Client: Which surface does my minibinder cover? Its target is a nucleotidyltransferase domain-containing protein from the Terrabacteria group.

Target: MNRDHLAAEPVLALLGMRRTLARRLTSALEEWGVQPCHASLFGSASRGDGGTDGDIDVFLVRPPGLDAEAPGWRSDVDALSAAVLRWTGNRAGIAEVSLGDVHRLKRERPPIVENLERDAITLVGIDVHRLFAAAEG

Starting binder: SRRRRNAGRDYENFLEELQREARRNPEAVREVVKREIEREFREVGVSENFLSEELVEEVVRVVMRQIAARREEESEDDARRRRRRRRR

The predicted pose of the binder on its target:
């Protein structure tokens, strides 16, 4: 058996196993030149169908001091999107925000916040529950 | 050239500055990170008063982990260069 050959992996990703996809995403993120403060996998559960077909959503929080248009960051995000499509046959929805945006999300609590708190799997960085935890002073 | 001012290079300079601050005064690292988060808040119209110390500490941890990883990579590269020089 050729240990370097990964031909079987796209089939496993297409089976919608979030655990396996989370491991692949984490490995890819760990190789980024600039790592996010937080990255998580979420989605599908917010639709109430309980299935594994459809959206693969990733939530990314940029580190402080990083220009959102930094070429290395843009390239890494694009490569992640391409990798998800290659692994699963489905497109990734990437919700990319700043730390200031996270604070606004905590205050305004649009549906994405409840979805993240309920169903997100933290891939790298600050855990999703810690990211959104805090009493407003 | 103005290419040194690309956002990617600015972040590398930011990390290098944090490394220097950590060597001199570890407490100063938290203040630098806090100021950058405050800037992010201002850019989206959020009052700095909402910035919790817990968030600052979590971000410091992430940044310091990234710095440590870069130091490990540099050390591995130096070891590879020494091996290549000895083989000559």
């Amino acid at each position: 058996m050729n240990r370097d050959h990964l031909a079987a992996e796209p089939v496993l990703a297409l089976l919608g196993m979030r655990r396996t996809l989370a491991r692949r995403l984490t490995s890819a993120l760990e190789e980024w030149g600039v790592q996010p403060c937080h990255a998580s996998l979420f989605g599908s559960a917010s639709r109430g169908d309980g299935g594994t077909d459809g959206d693969i959503d990733v939530f990314l929080v940029r580190p402080p001091g990083l220009d959102a248009e930094a070429p290395g960051w843009r390239s890494d995000v694009d490569a992640l999107s391409a990798a998800v499509l290659r692994w699963t046959g489905n497109r990734a929805g990437i919700a990319e925000v700043s730390l200031g945006d996270v604070h606004r999300l905590k205050r305004e609590r649009p549906p994405i916040v409840e979805n993240l708190e309920r169903d997100a799997i933290t891939l790298v960085g600050i855990d999703v529950h810690r990211l959104f935890a805090a009493a407003e002073g | 050239s103005r290419r040194r001012r690309n956002a990617g290079r600015d972040y590398e300079n930011f990390l290098e500055e944090l490394q220097r601050e950590a060597r001199r005064n570890p407490e100063a690292v938290r203040e630098v990170v806090k100021r950058e988060i405050e800037r992010e808040f201002r850019e989206v119209g959020v009052s700095e008063n909402f910035l919790s110390e817990e968030l600052v500490e979590e971000v410091v941890r992430v940044v310091m982990r990234q710095i440590a990883a870069r130091r490990e990579e540099e050390s591995e590269d130096d070891a590879r260069r020494r091996r290549r020089r000895r083989r000559r």

Consultant: It covers a largely nonpolar patch including target V34, P64, L99 and I126, bordered by exposed loop backbone, H103 and R130. All structures and binding effects here are computed, not measured. Each mutant is compared with the parent, the best design so far.

Client: Is V44I with Q66I an improvement?

Consultant: No, a predicted regression. Binder V44 rests on target G100, while binder Q66 hydrogen-bonds to the backbone of target Q35. Isoleucine adds bulk at the first site and cannot make that bond at the second, but the mutant has no reliable pose, and either substitution could be responsible.

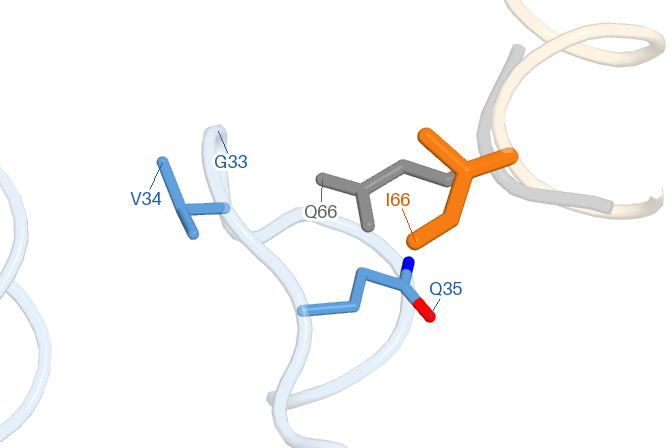
Q66I overlaid on the parent's pose near target G33, V34 and Q35, with the old side chain gray, the new one orange and target residues blue. The close-ups each come from a single predicted structure, whose polar contacts are dashed; the text goes by what most predictions agree on, which may be fewer bonds.

Client: Is E40I a better binder than the parent?

Consultant: No, it is predicted to be poorer. Binder E40, in helix 3, lies against target P64 and hydrogen-bonds to the G65 backbone. The mutant's placement is uncertain, but isoleucine would presumably leave that backbone without its polar partner.

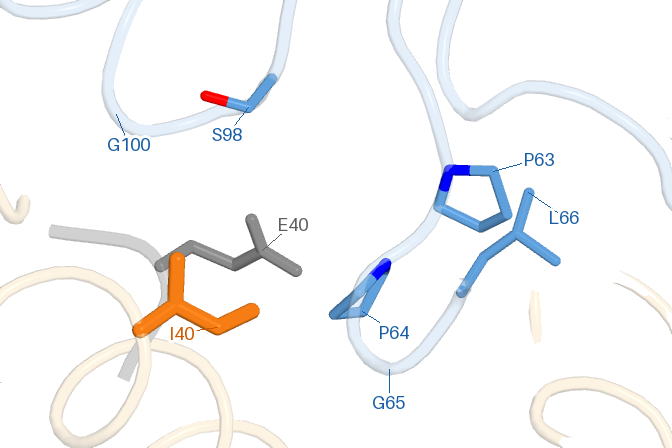
E40I overlaid on the parent's pose beside target P64, G65 and S98.

Client: The F41N, E58W mutant and the parent bind about equally. True or false?

Consultant: False; it is expected to bind worse. Binder F41 covers target L99 and G100, and binder E58 meets target I126 and forms a salt bridge with R130. Asparagine offers less nonpolar surface and tryptophan is bulky and uncharged, though without a dependable pose neither explanation is established.

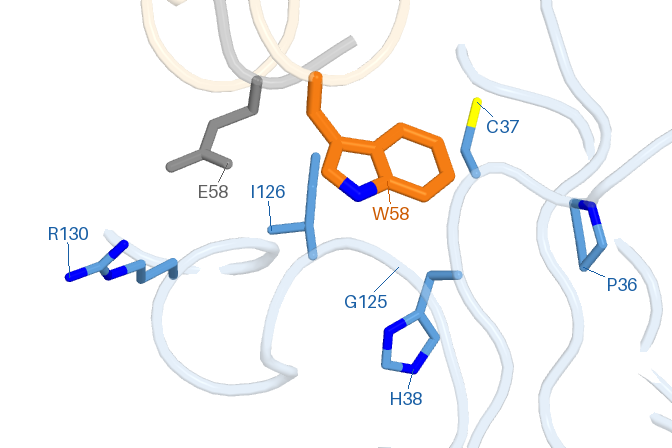
E58W with target G125, I126 and R130.

Client: What do A7E and E40K do to the strength of the complex?

Consultant: They weaken it, by prediction. Binder A7, in helix 1, touches target D67 and A70, so glutamate there may be repelled by the aspartate. Lysine at binder 40 may forfeit the bond to target G65. Both are inferences, since no clear binding mode emerges.

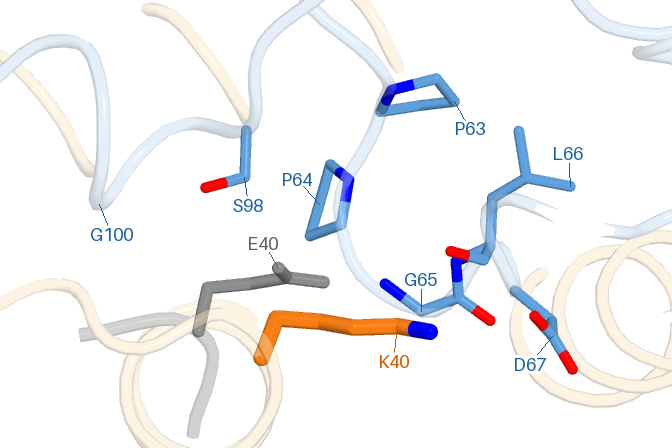
E40K overlaid on the parent's pose near target P64, G65 and D67.

Client: Does R61K improve binding?

Consultant: Yes, a predicted improvement. Binder R61, in helix 4, sits close to the similarly charged target R130. Lysine is also positive but keeps no lasting target contact, which may ease repulsion. Although binder F41 loses its contact with target L99, this mutant becomes the parent.

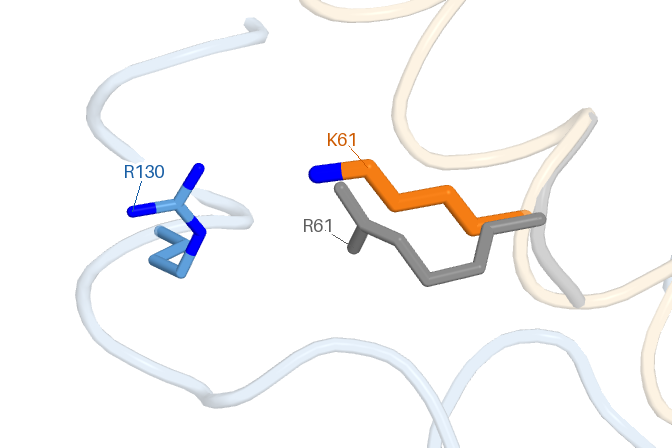
R61K beside target R130.

Client: Is R4Y better than this parent?

Consultant: No, they are modelled as on par. Binder R4, in helix 1, only grazes target D67, and tyrosine finds no steady partner, so little seems at stake. R4 stays.

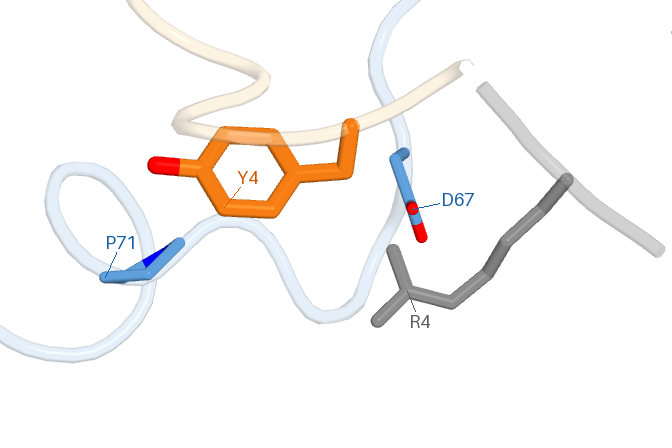
R4Y near target D67 and P71, with the parent overlaid on the mutant's pose.

Client: R4Y with G45K binds about as well as the parent. True or false?

Consultant: False; predicted binding is far worse, with no trustworthy pose. R4Y alone is neutral, which points to G45K. Binder G45 has no steady target contact, but it sits in the loop after helix 3, which may need a backbone shape that glycine adopts more easily than lysine.

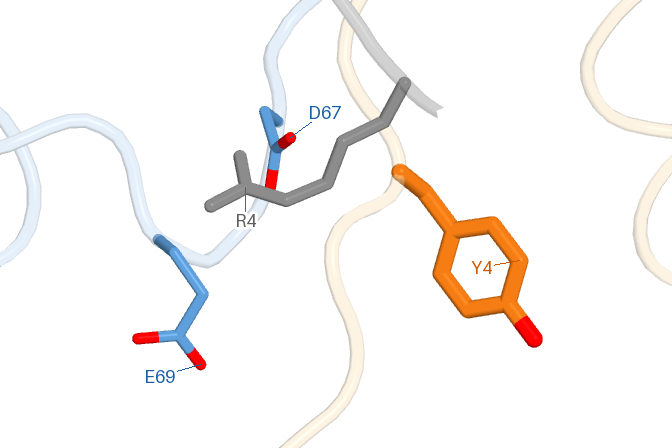
R4Y overlaid on the parent's pose near target D67 and E69.

Client: What does E58L do to the complex?

Consultant: Nothing notable to its computed strength. Leucine gives up the salt bridge to target R130 but still lies against I126 and R130. Packing apparently suffices here, though the parent keeps E58.

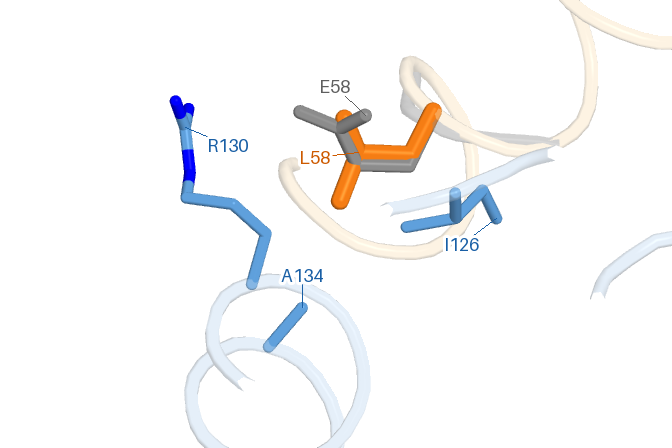
E58L with target I126, R130 and A134.

Client: Is F41Y an improvement?

Consultant: Yes, a large predicted one. In the parent, F41 on helix 3 contacts target G100 and H103. Tyrosine keeps both and regains L99. No hydrogen bond to the target appears for its hydroxyl, so the gain may reflect a better-seated ring. Y41 is carried forward.

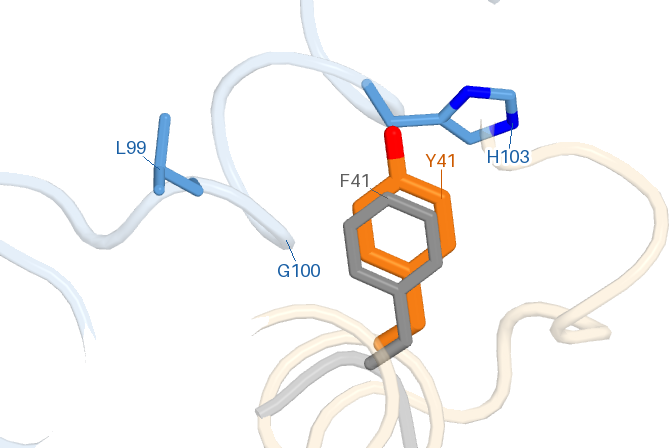
F41Y with target L99, G100 and H103.

Client: Does L51I with E58L make a better binder?

Consultant: No, a poorer one, by prediction. Binder L58 again lies on target I126 and R130 without the salt bridge, while binder loop position 51 has no steady target contact before or after. E58L's neutrality on the earlier parent casts suspicion on L51I, but the contacts do not settle it.

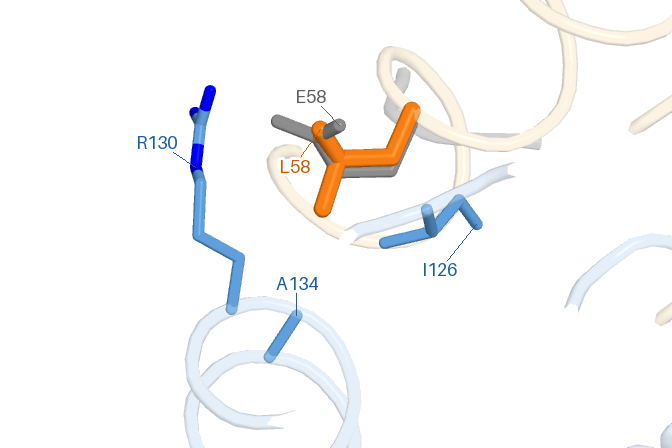
E58L beside target I126, R130 and A134.

Client: E58K leaves binding about the same. True or false?

Consultant: False; it is expected to bind far worse and cannot be placed reliably. Lysine puts a positive charge where glutamate pairs with target R130. Since leucine alone is tolerated on the earlier parent, repulsion is a likelier cause than the missing salt bridge.

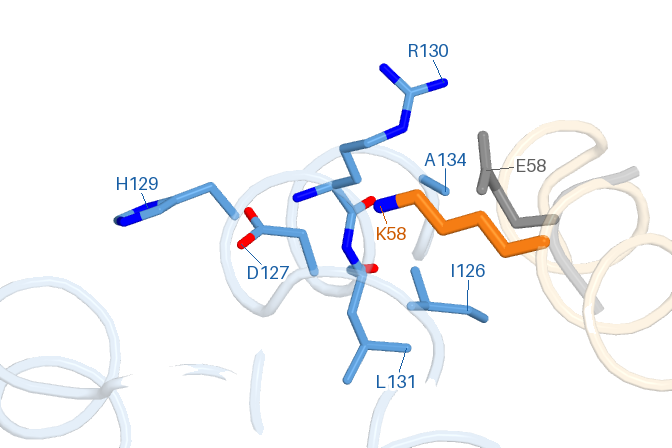
E58K overlaid on the parent's pose near target I126, D127 and R130.

Client: How do L51K and E54D affect the complex?

Consultant: They greatly weaken it in the model. Binder E54 rests on target A134, a contact the shorter aspartate loses, and binder 51 still has no steady partner. The pose shifts: binder S52 and L55 also leave target A134, and binder V46 leaves target R104. Binder E40 gains a bond to the backbone of target L99, apparently too little to compensate. Neither substitution can be blamed alone.

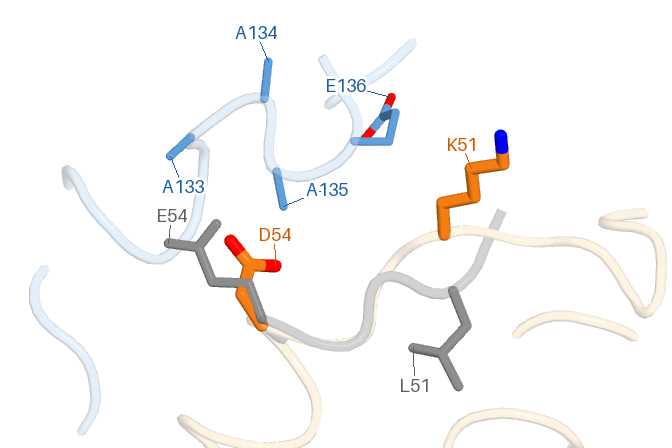
E54D and L51K with target A133, A134 and A135.

Client: Does Q66Y improve on the parent?

Consultant: No, a predicted regression. Binder Q66, in helix 4, hydrogen-bonds to the backbone of target G33 and Q35. Tyrosine keeps the G33 bond and lies against V34 and Q35, but loses the Q35 bond. Glutamine's amide, both donor and acceptor, seems better suited to this loop.

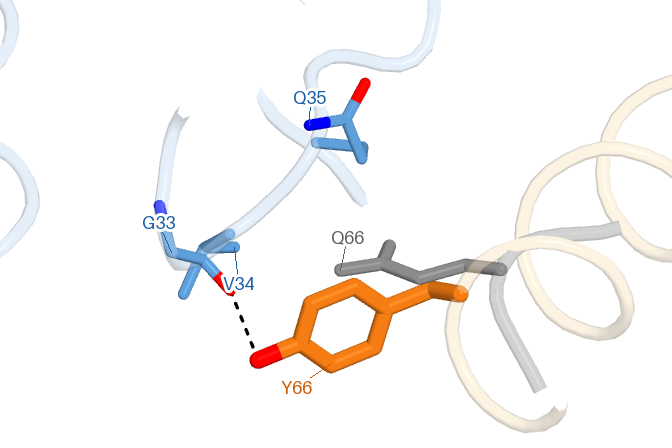
Q66Y with target G33, V34 and Q35.

Client: Is E40D with A69R better than the parent?

Consultant: Yes, it is predicted to be the better binder. Binder E40 now only brushes the target, whereas the shorter D40 bonds to the backbone of target G65 and rests on S98. Binder R69 skims target E30 and Q35, where alanine has no steady contact. Target P64 also gains binder V63 and loses binder I37. The substitutions' shares cannot be separated, and both are carried forward.

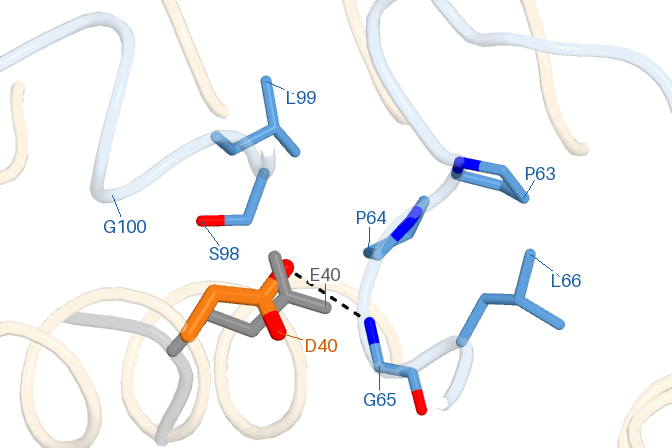
E40D with target P64, G65 and S98.

Client: V44H with L55I binds about as well as this parent. True or false?

Consultant: False; modelled binding is worse. Binder V44 packs against target G100 and R104. Histidine keeps G100 and forms hydrogen bonds with S98 and, through backbone, R104. However, binder I55 loses leucine's contact with target A134, binder S52 loses its bond there, and binder D40 swaps its bond to target G65 for bonds to S98 and L99. The new bonds apparently do not repay those losses.

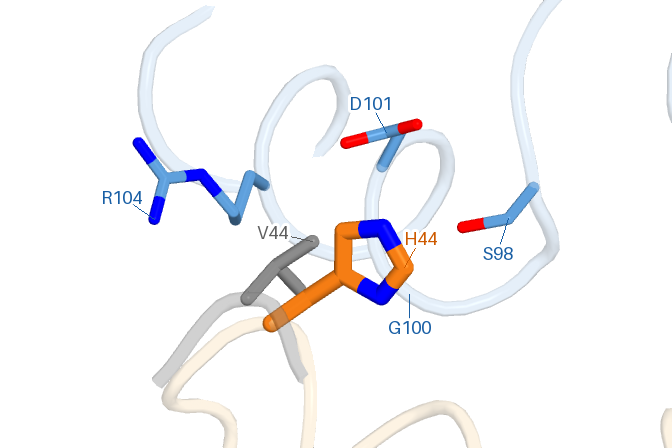
V44H with target S98, G100 and R104.

Client: What does D40Q do to binding strength?

Consultant: It is predicted to weaken it. The longer, neutral glutamine bonds to the backbone of target L99 instead of G65. Binder Y11 loses its bond to target P64, although binder F14 gains target P64 and G65, and binder N6 gains target G72. A short carboxylate may simply fit this spot better.

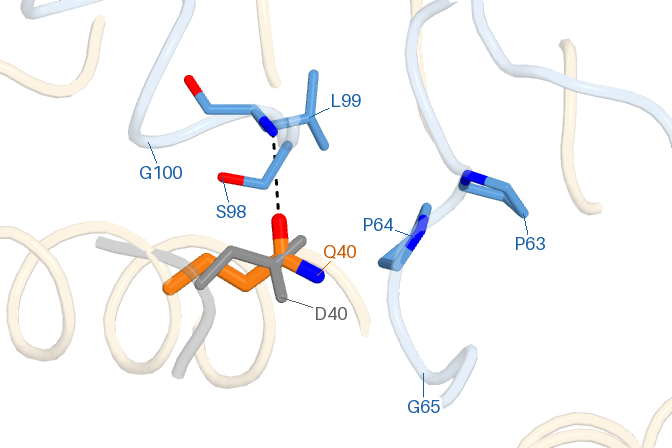
D40Q with target G65, S98 and L99.

Client: Which design is best overall?

Consultant: The one carrying E40D, F41Y, R61K and A69R. It is predicted to bind far better than the start, with a confidently modelled interface.

Its sequence: SRRRRNAGRDYENFLEELQREARRNPEAVREVVKREIERDYREVGVSENFLSEELVEEVVKVVMRQIARRREEESEDDARRRRRRRRR

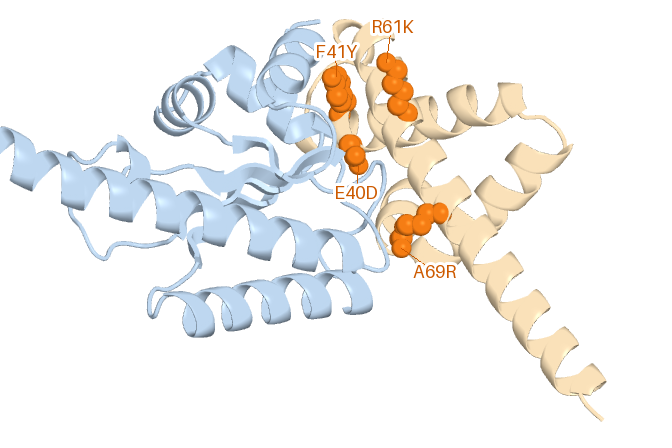
The whole complex, with the target pale blue, the binder pale orange and side chains differing from the start as orange spheres.

Client: So what does this target want from a binder?

Consultant: The predictions favor nonpolar packing edged by hydrogen bonds to target backbone, mostly from binder helices 3 and 4. They favor tyrosine at binder 41, over target L99, G100 and H103; an acid at binder 40, probably aspartate, for target G65; and glutamine at binder 66 for target Q35. Binder Y11, V59 and V62 supply further packing, though no mutant tests them. Near target R130, binder 58 accepts glutamate or, on one parent, leucine, and binder 61 does better with lysine than arginine.

They disfavor lysine at binder 58, isoleucine or glutamine at 40 and, by inference, replacing the loop glycine at 45. They also disfavor changes that pull binder S52, E54 and L55 away from target A134, even when new hydrogen bonds appear elsewhere.